The target was the TrmE-type G domain of the tRNA modification GTPase MnmE from Nitratiruptor sp.

Target sequence: GFKVAIIGKPNTGKSSLLNALLDYERAIVSDIAGTTRDTIEESVRIGTHLVRFVDTAGIREAHDTIEKIGIERSIQAIEESDIVIAMFDASKPLDAEDKKILELIESYKDQKEFIVVANKVDKGKHLDLSDFDALYMSVKKEITPLTQKLQKLLD

Starting nanobody (VHH), numbered sequentially: QWQLVESGGGLVQAGGSLRLSCTASGFTFSRYFMGWYRQTAGNEREWVAFITYGGPIVYADSVKGRFTISRDNAKNTVYLQMNSLKPEDTAVYYCAAFGLGSDGDSWGQGTPVTVSS

Folding the sequences together gives this model.
Amino acid sequence: GFKVAIIGKPNTGKSSLLNALLDYERAIVSDIAGTTRDTIEESVRIGTHLVRFVDTAGIREAHDTIEKIGIERSIQAIEESDIVIAMFDASKPLDAEDKKILELIESYKDQKEFIVVANKVDKGKHLDLSDFDALYMSVKKEITPLTQKLQKLLD
Amino acid sequence: QWQLVESGGGLVQAGGSLRLSCTASGFTFSRYFMGWYRQTAGNEREWVAFITYGGPIVYADSVKGRFTISRDNAKNTVYLQMNSLKPEDTAVYYCAAFGLGSDGDSWGQGTPVTVSS
């Protein structure tokens, strides 16, 4: 299966997206006793493809709080994955942390597949990420644009 | 059983240069991405530069254009060339290695750098 990472600043909705994707179509994977339970809980089917999420414990523990997520953790997630979903808060202007994530995307674009998501459009739209072909959405309301793009990349 | 040892720190005049080295032992260096951090008294440790195996190099804005990170996988060594040093670069500099999956992270003991005006 394909490995997917979700990166972004705290409070961009990473845990909400992970939960929405896992609820989309939870995959049942072949089990080897005692080794696949986390895989079953952290996998989703997109079309005919199995998708596994990288560092899901970190995404859930990466609080929607002010605590800074170190740039090294973003690099670690990118390196471990095939596809990277990069989360931004569309309701706020870019800050220095957002710009570092965009620099990472540019640096890795020839090595990894990126999907840029501008979340929280229901709270306003203050970002222009058109250069990154961003998906503008409110993850709490729908994820169809993302699941469709994932399926297209995997096909 | 792995170790990271920094060297090359010291006292230098503003405008001067230093080259820090970090040598790793006890693990396969080429499967880790490496970074330099620094910490001033009373402040959080801040990242300075990262270099990945086959991936990009990333610098903090405060050092961009002045510092250069590089690695020699055959020698299990990462370097930080620090040019045009300023008093605000005074800090203890730490080397770090970041593994993938469950390999974990490693930190050196630090090498102090003092830049006098």

All structures and binding effects described here came from computation rather than experiment.

## Mutant 1: Phe33Thr

Binder Phe33, in CDR1, lay against Glu72, Ile75 and Gln76 on a target helix. With Phe33Thr, the binder was predicted to grip the target less well. No reliable binding pose emerged, so the loss of aromatic packing was only a plausible cause. The starting design remained the template, the best design so far and the basis for the next mutant.

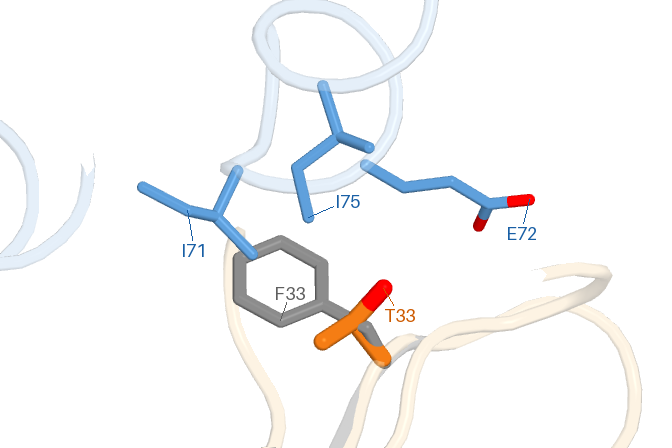
Phe33Thr, with the old binder laid onto the new pose, showing the old side chain in gray, the new in orange and target Ile71, Glu72 and Ile75 in blue. These views use one predicted model apiece and draw its polar contacts as dashes; only those that persist from model to model count as bonds in the text.

## Mutant 2: Gly99Asn

In CDR3, the backbone of Gly99 formed a hydrogen bond to target Gln76. After Gly99Asn, the binder was expected to bind more loosely. Its placement became uncertain, perhaps because the loop needed the small size or backbone freedom of glycine.

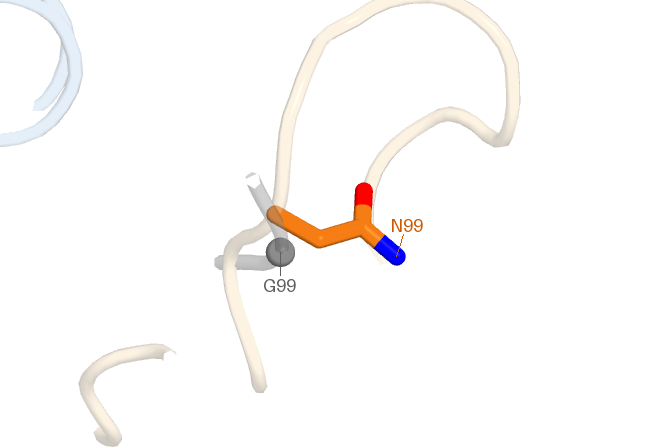
Gly99Asn, with no target residue close enough to be drawn.

## Mutant 3: Gly54Ser

Gly54 in CDR2 made a backbone hydrogen bond to Gln111, in a target loop. Predicted binding after Gly54Ser improved. Serine hydrogen-bonded to both Glu79 and Gln111 of the target, and binder Phe98 gained contact with target Gln76. A small hydroxyl group, able to donate and accept hydrogen bonds, probably suited this pairing of carboxylate and amide. The mutant became the template.

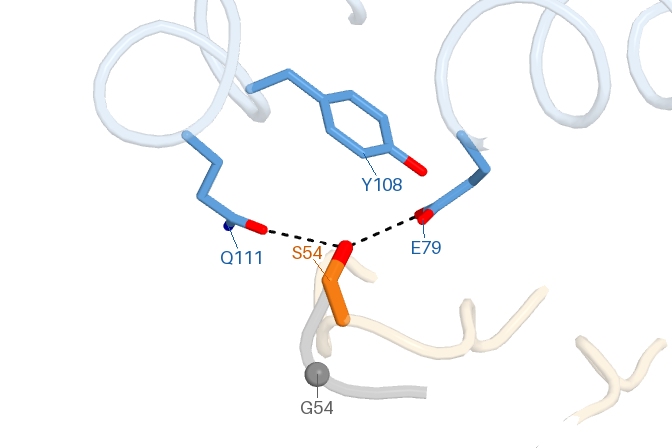
Gly54Ser beside target Glu79, Tyr108 and Gln111.

## Mutant 4: Val58Ile

Val58 in CDR2 rested on target Leu104. With Val58Ile, the modelled binder gripped the target better. Isoleucine kept that contact and also reached target Ile75, although binder Phe98 lost touch with target Gln76. The extra carbon presumably filled space between two hydrophobic side chains. The change was kept.

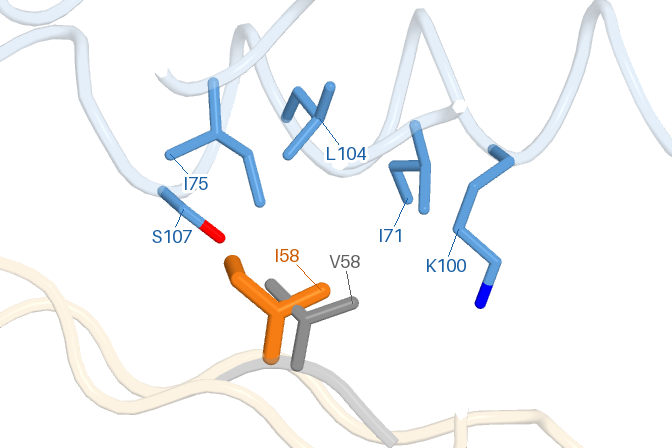
Val58Ile among target Ile71, Ile75, Lys100, Leu104 and Ser107.

## Mutant 5: Phe33Ala/Leu100Lys

Binder Phe33 covered target Glu72, Ile75 and Gln76, while Leu100 in CDR3 leaned on target Glu80. Computed binding after Phe33Ala/Leu100Lys deteriorated sharply. The complex could not be modelled with confidence. Removing the ring may have left a gap over the helix, but this mutant could not separate the two changes, and neither was kept.

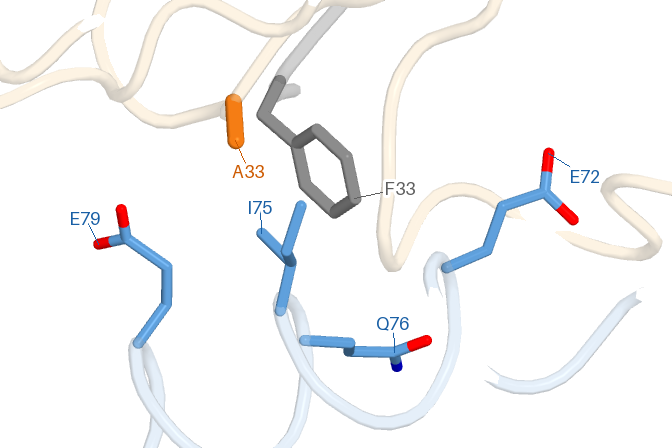
Phe33Ala near target Glu72, Ile75, Gln76 and Glu79.

## Mutant 6: Tyr53Ile

Tyr53 in CDR2 lay against target Glu79. With Tyr53Ile, the predicted grip was about the same. Isoleucine only grazed that glutamate and the binder shifted on the target, suggesting that the ring's contact had been worth little. The template kept its tyrosine.

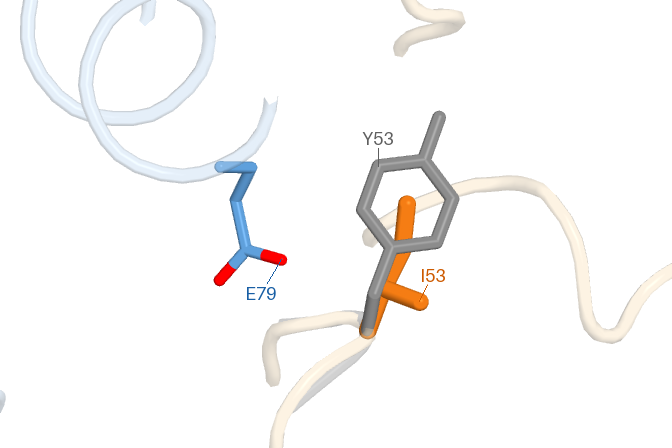
Tyr53Ile beside target Glu79.

## Mutant 7: Ser54Gly

Binder Ser54 bonded to target Glu79 through both backbone and side chain, and also to target Gln111. After the reversion Ser54Gly, the binder was predicted to bind more loosely. Glycine held no stable contact, and binder Thr52 lost its hydrogen bonds to target Glu79 and Tyr108. Binder Phe33 exchanged target Glu72 for Glu79. Serine thus appeared to steady its neighbours as well, and it was retained.

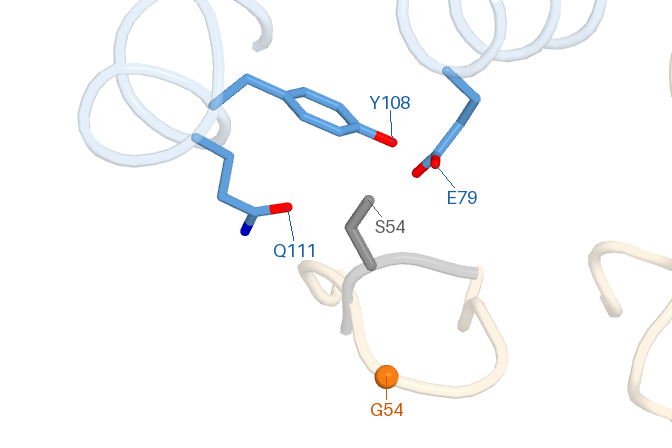
Ser54Gly near target Glu79, Tyr108 and Gln111.

## Mutant 8: Gly101Ser

Gly101 in CDR3 made only glancing contact with target Glu80. Modelled binding after Gly101Ser improved slightly. Serine hydrogen-bonded to that glutamate through its backbone and its hydroxyl, which likely gave the carboxylate a better set of partners. This mutant became the template.

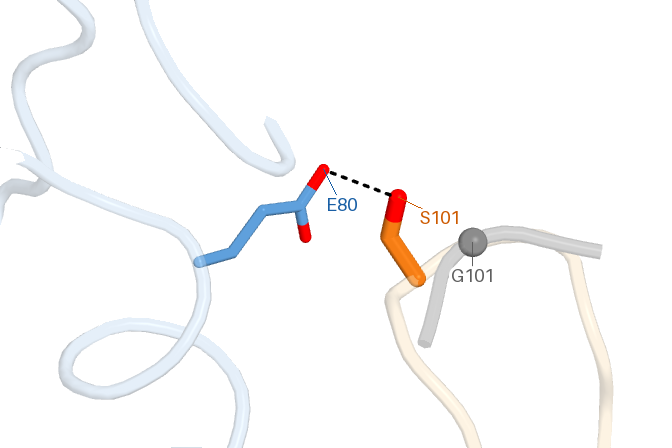
Gly101Ser beside target Glu80.

## Mutant 9: Pro56Val

Pro56 in CDR2 nestled against target Ser107, Tyr108 and Gln111. With Pro56Val, the binder was expected to grip less well. Valine kept the first two contacts but missed Gln111. Further away, binder Phe50 and Phe98 came off target Glu72, and binder Asp61 lost its salt bridge to target Lys100. Proline's rigid ring may have set a loop shape on which the wider interface depended.

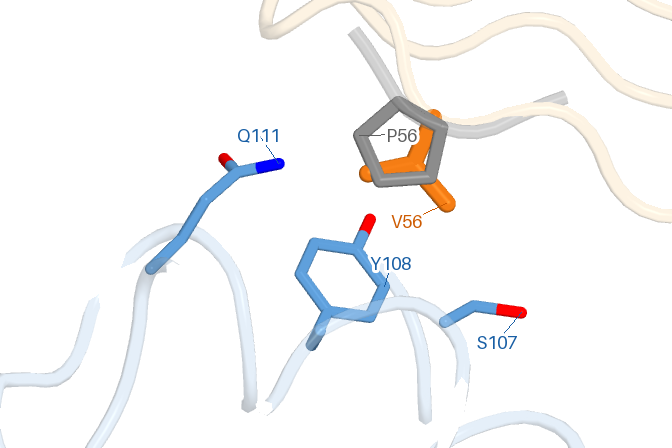
Pro56Val against target Ser107, Tyr108 and Gln111.

## Mutant 10: Pro56Gln

The template's Pro56, still seated on target Ser107, Tyr108 and Gln111, was next exchanged for a longer, polar residue. After Pro56Gln, looser binding was predicted. The binder adopted a different pose, with glutamine hydrogen-bonded to the backbone of target Asp131 and lying against Asp131 and Phe132. As with valine, the likely problem was the loss of proline's fit at the original site.

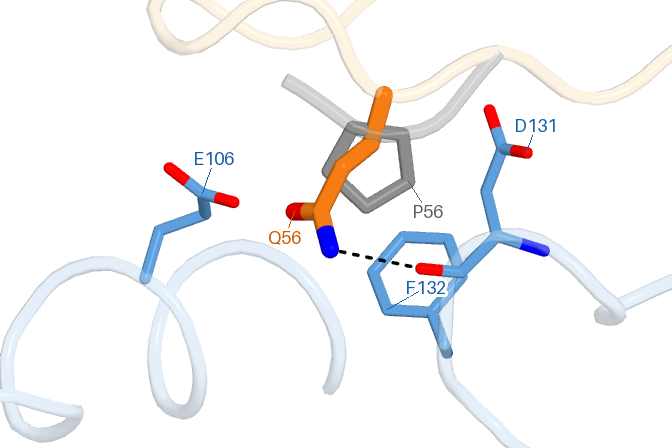
Pro56Gln near target Glu106, Asp131 and Phe132, with the old binder laid onto the new pose.

## Mutant 11: Tyr53Ile

In the template that now carried Ser101, binder Tyr53 merely brushed target Glu79. Predicted binding after Tyr53Ile improved slightly. Isoleucine touched the glutamate just as lightly, so the contacts did not explain the gain. The change, neutral in the earlier background, was carried forward.

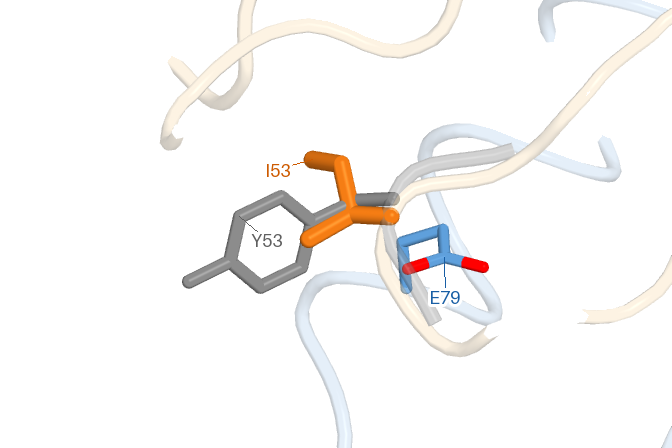
Tyr53Ile next to target Glu79.

## Mutant 12: Phe98Glu

Phe98 in CDR3 sat against target Glu72. With Phe98Glu, the computed grip was far worse. The binder docked differently, its new glutamate forming a salt bridge with target Lys99 while lying near the like charge of target Glu103. In the original pose, an acid would have replaced a ring beside Glu72, probably trading packing for repulsion.

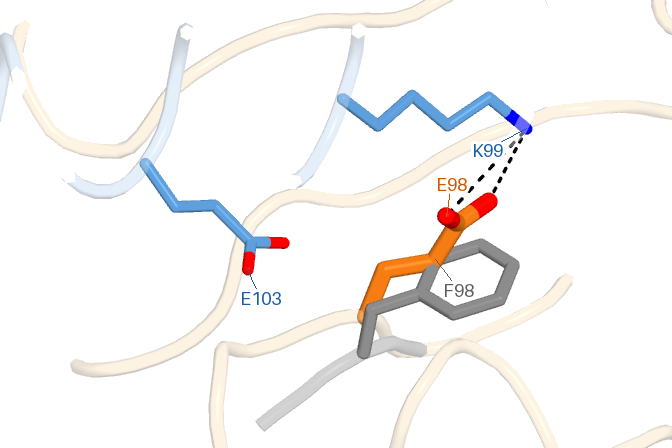
Phe98Glu near target Lys99 and Glu103, with the old binder laid onto the new pose.

## Mutant 13: Phe33Thr/Asp105Phe

Binder Phe33 still covered target Glu72, Ile75 and Gln76, whereas Asp105 in CDR3 scarcely reached target Gln76. After Phe33Thr/Asp105Phe, the binder was predicted to bind tighter, and both changes entered the template.

The new residues made little contact, Thr33 skimming target Ile75 and Phe105 target Glu72. The gains lay in CDR2, where Thr52 hydrogen-bonded to target Tyr108, Ile53 met target Glu79 and Ser54 bonded to target Gln111. That loop may have seated better, and removing an aspartate near an acidic surface may have helped. Phe33Thr alone had been unfavorable in the starting design and Asp105Phe was never tried alone, so neither could be given the credit.

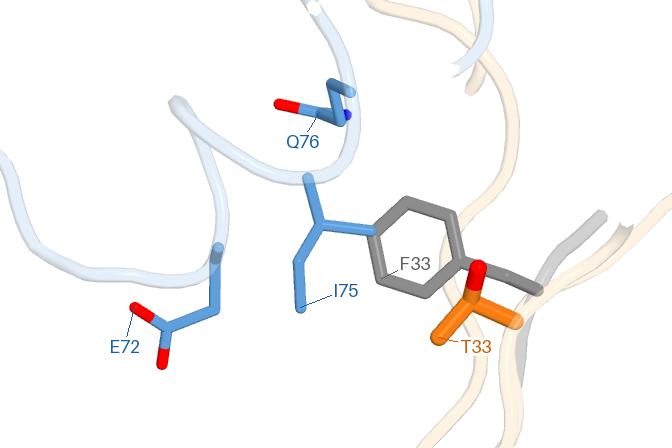
Phe33Thr beside target Glu72, Ile75 and Gln76.

## Mutant 14: Thr33Asp/Ser54Gln

Binder Thr33 lightly touched target Ile75, and Ser54 hydrogen-bonded to target Glu79 and Gln111. Modelled binding after Thr33Asp/Ser54Gln deteriorated greatly. No dependable pose was found. Aspartate may have been repelled by the acidic helix, or glutamine may have been too long for serine's place; the effects could not be separated.

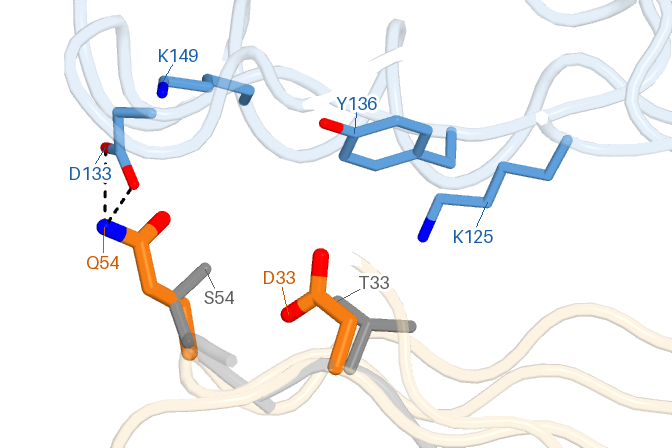
Thr33Asp/Ser54Gln with target Lys125, Asp133, Tyr136 and Lys149, the old binder laid onto the new pose.

## Mutant 15: Ser54Gly

Binder Ser54, bonded to target Glu79 and Gln111, was reverted in the newer template. With Ser54Gly, the predicted grip weakened. Glycine made backbone hydrogen bonds to both partners, but binder Ile53 lost its packing against Glu79. Backbone bonds alone apparently could not stand in for the hydroxyl.

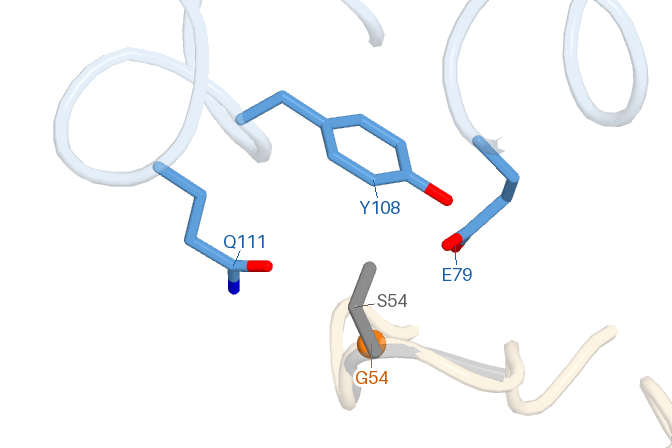
Ser54Gly beside target Glu79, Tyr108 and Gln111.

## Mutant 16: Ser54Arg/Phe105Arg

Binder Ser54 held target Glu79 and Gln111, while binder Phe105 just reached target Glu72. After Ser54Arg/Phe105Arg, much looser binding was expected. The binder could not be placed reliably. Positive charge might seem suited to these glutamates, but arginine's bulk could have disrupted the close hydrogen bonding at position 54. Either change might have been responsible.

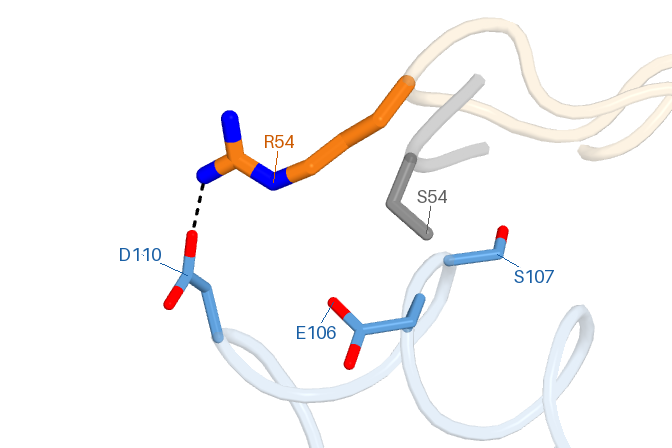
Ser54Arg near target Glu106, Ser107 and Asp110, with the old binder laid onto the new pose.

## Mutant 17: Ser101Tyr

Ser101 in CDR3 hydrogen-bonded to target Glu80. Computed binding after Ser101Tyr remained comparable. Tyrosine lay along Glu80 and bonded to it and to target Lys3, and binder Phe105 settled onto target Glu72. However, binder Trp47 and Tyr59 lost their contacts with target Lys100, and Ser54 its bond to target Gln111. Gains at one edge seemingly offset losses elsewhere, and the template was unchanged.

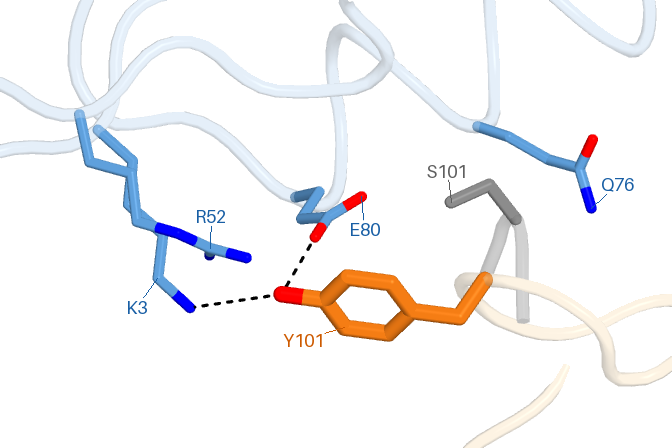
Ser101Tyr among target Lys3, Arg52, Gln76 and Glu80.

## Mutant 18: Leu100Lys

Binder Leu100 rested on target Glu79 and Glu80. With Leu100Lys, the binder was predicted to grip about as well as before. Lysine lay against Glu80 and made a backbone hydrogen bond to target Gln76, but formed no salt bridge. Binder Ser101 gained packing with target Gln76, and Phe105 with target Lys68 and Glu72. Meanwhile binder Ser54 released target Gln111, and binder Tyr59 and Asp61 lost their bonds to target Lys100. The exchange appeared even, and leucine stayed.

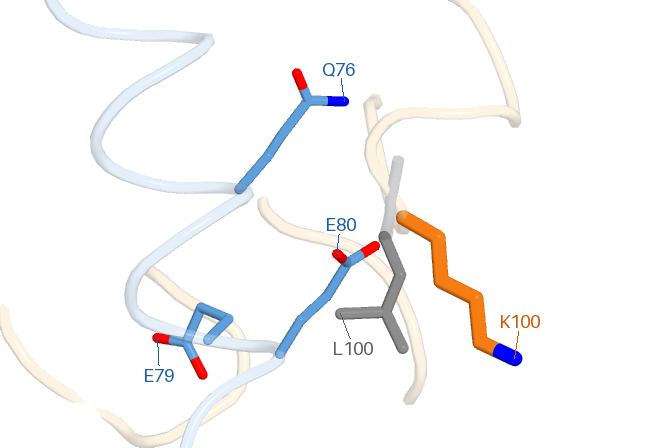
Leu100Lys near target Gln76, Glu79 and Glu80.

## The resulting design

The best design was mutant 13, carrying Phe33Thr/Tyr53Ile/Gly54Ser/Val58Ile/Gly101Ser/Asp105Phe. It was predicted to bind far better than the starting nanobody, with moderate confidence in the modelled interface.

Final sequence: QWQLVESGGGLVQAGGSLRLSCTASGFTFSRYTMGWYRQTAGNEREWVAFITISGPIIYADSVKGRFTISRDNAKNTVYLQMNSLKPEDTAVYYCAAFGLSSDGFSWGQGTPVTVSS

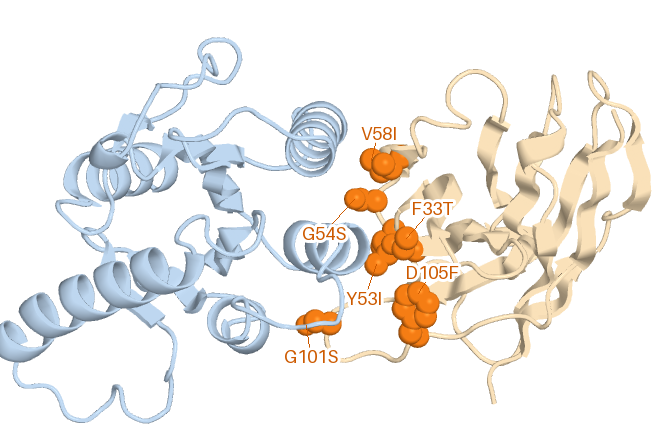
The final complex, with the target in pale blue, the binder in pale orange and side chains that differ from the start as orange spheres.

## What the target wanted

The predictions favored a binder that combined nonpolar packing on the target's helices with small hydrogen-bonding groups for its glutamates. Binder Trp47, Phe50 and Phe98 supplied aromatic surfaces around target Ile71, Glu72 and Ile75, while Ile58 met target Leu104 and Pro56 fitted against target Ser107, Tyr108 and Gln111. Hydroxyls on binder Tyr37, Thr52, Ser54 and Ser101 served target Glu72, Glu79 and Glu80. Framework Asp61 and Lys64 added salt bridges to target Lys100 and Glu103, respectively.

Among the residues tried, the models preferred serine at binder position 54, proline at 56, isoleucine at 58, phenylalanine at 98 and glycine at 99. Positions 53, 100 and 101 were more tolerant, and a smaller residue at 33 was favored only as threonine introduced together with Phe105. The predictions argued against placing acids opposite the glutamate-rich helix, and against removing the hydroxyl at 54 or the ring at 56. Simply adding positive charge brought no predicted gain in any mutant that carried it.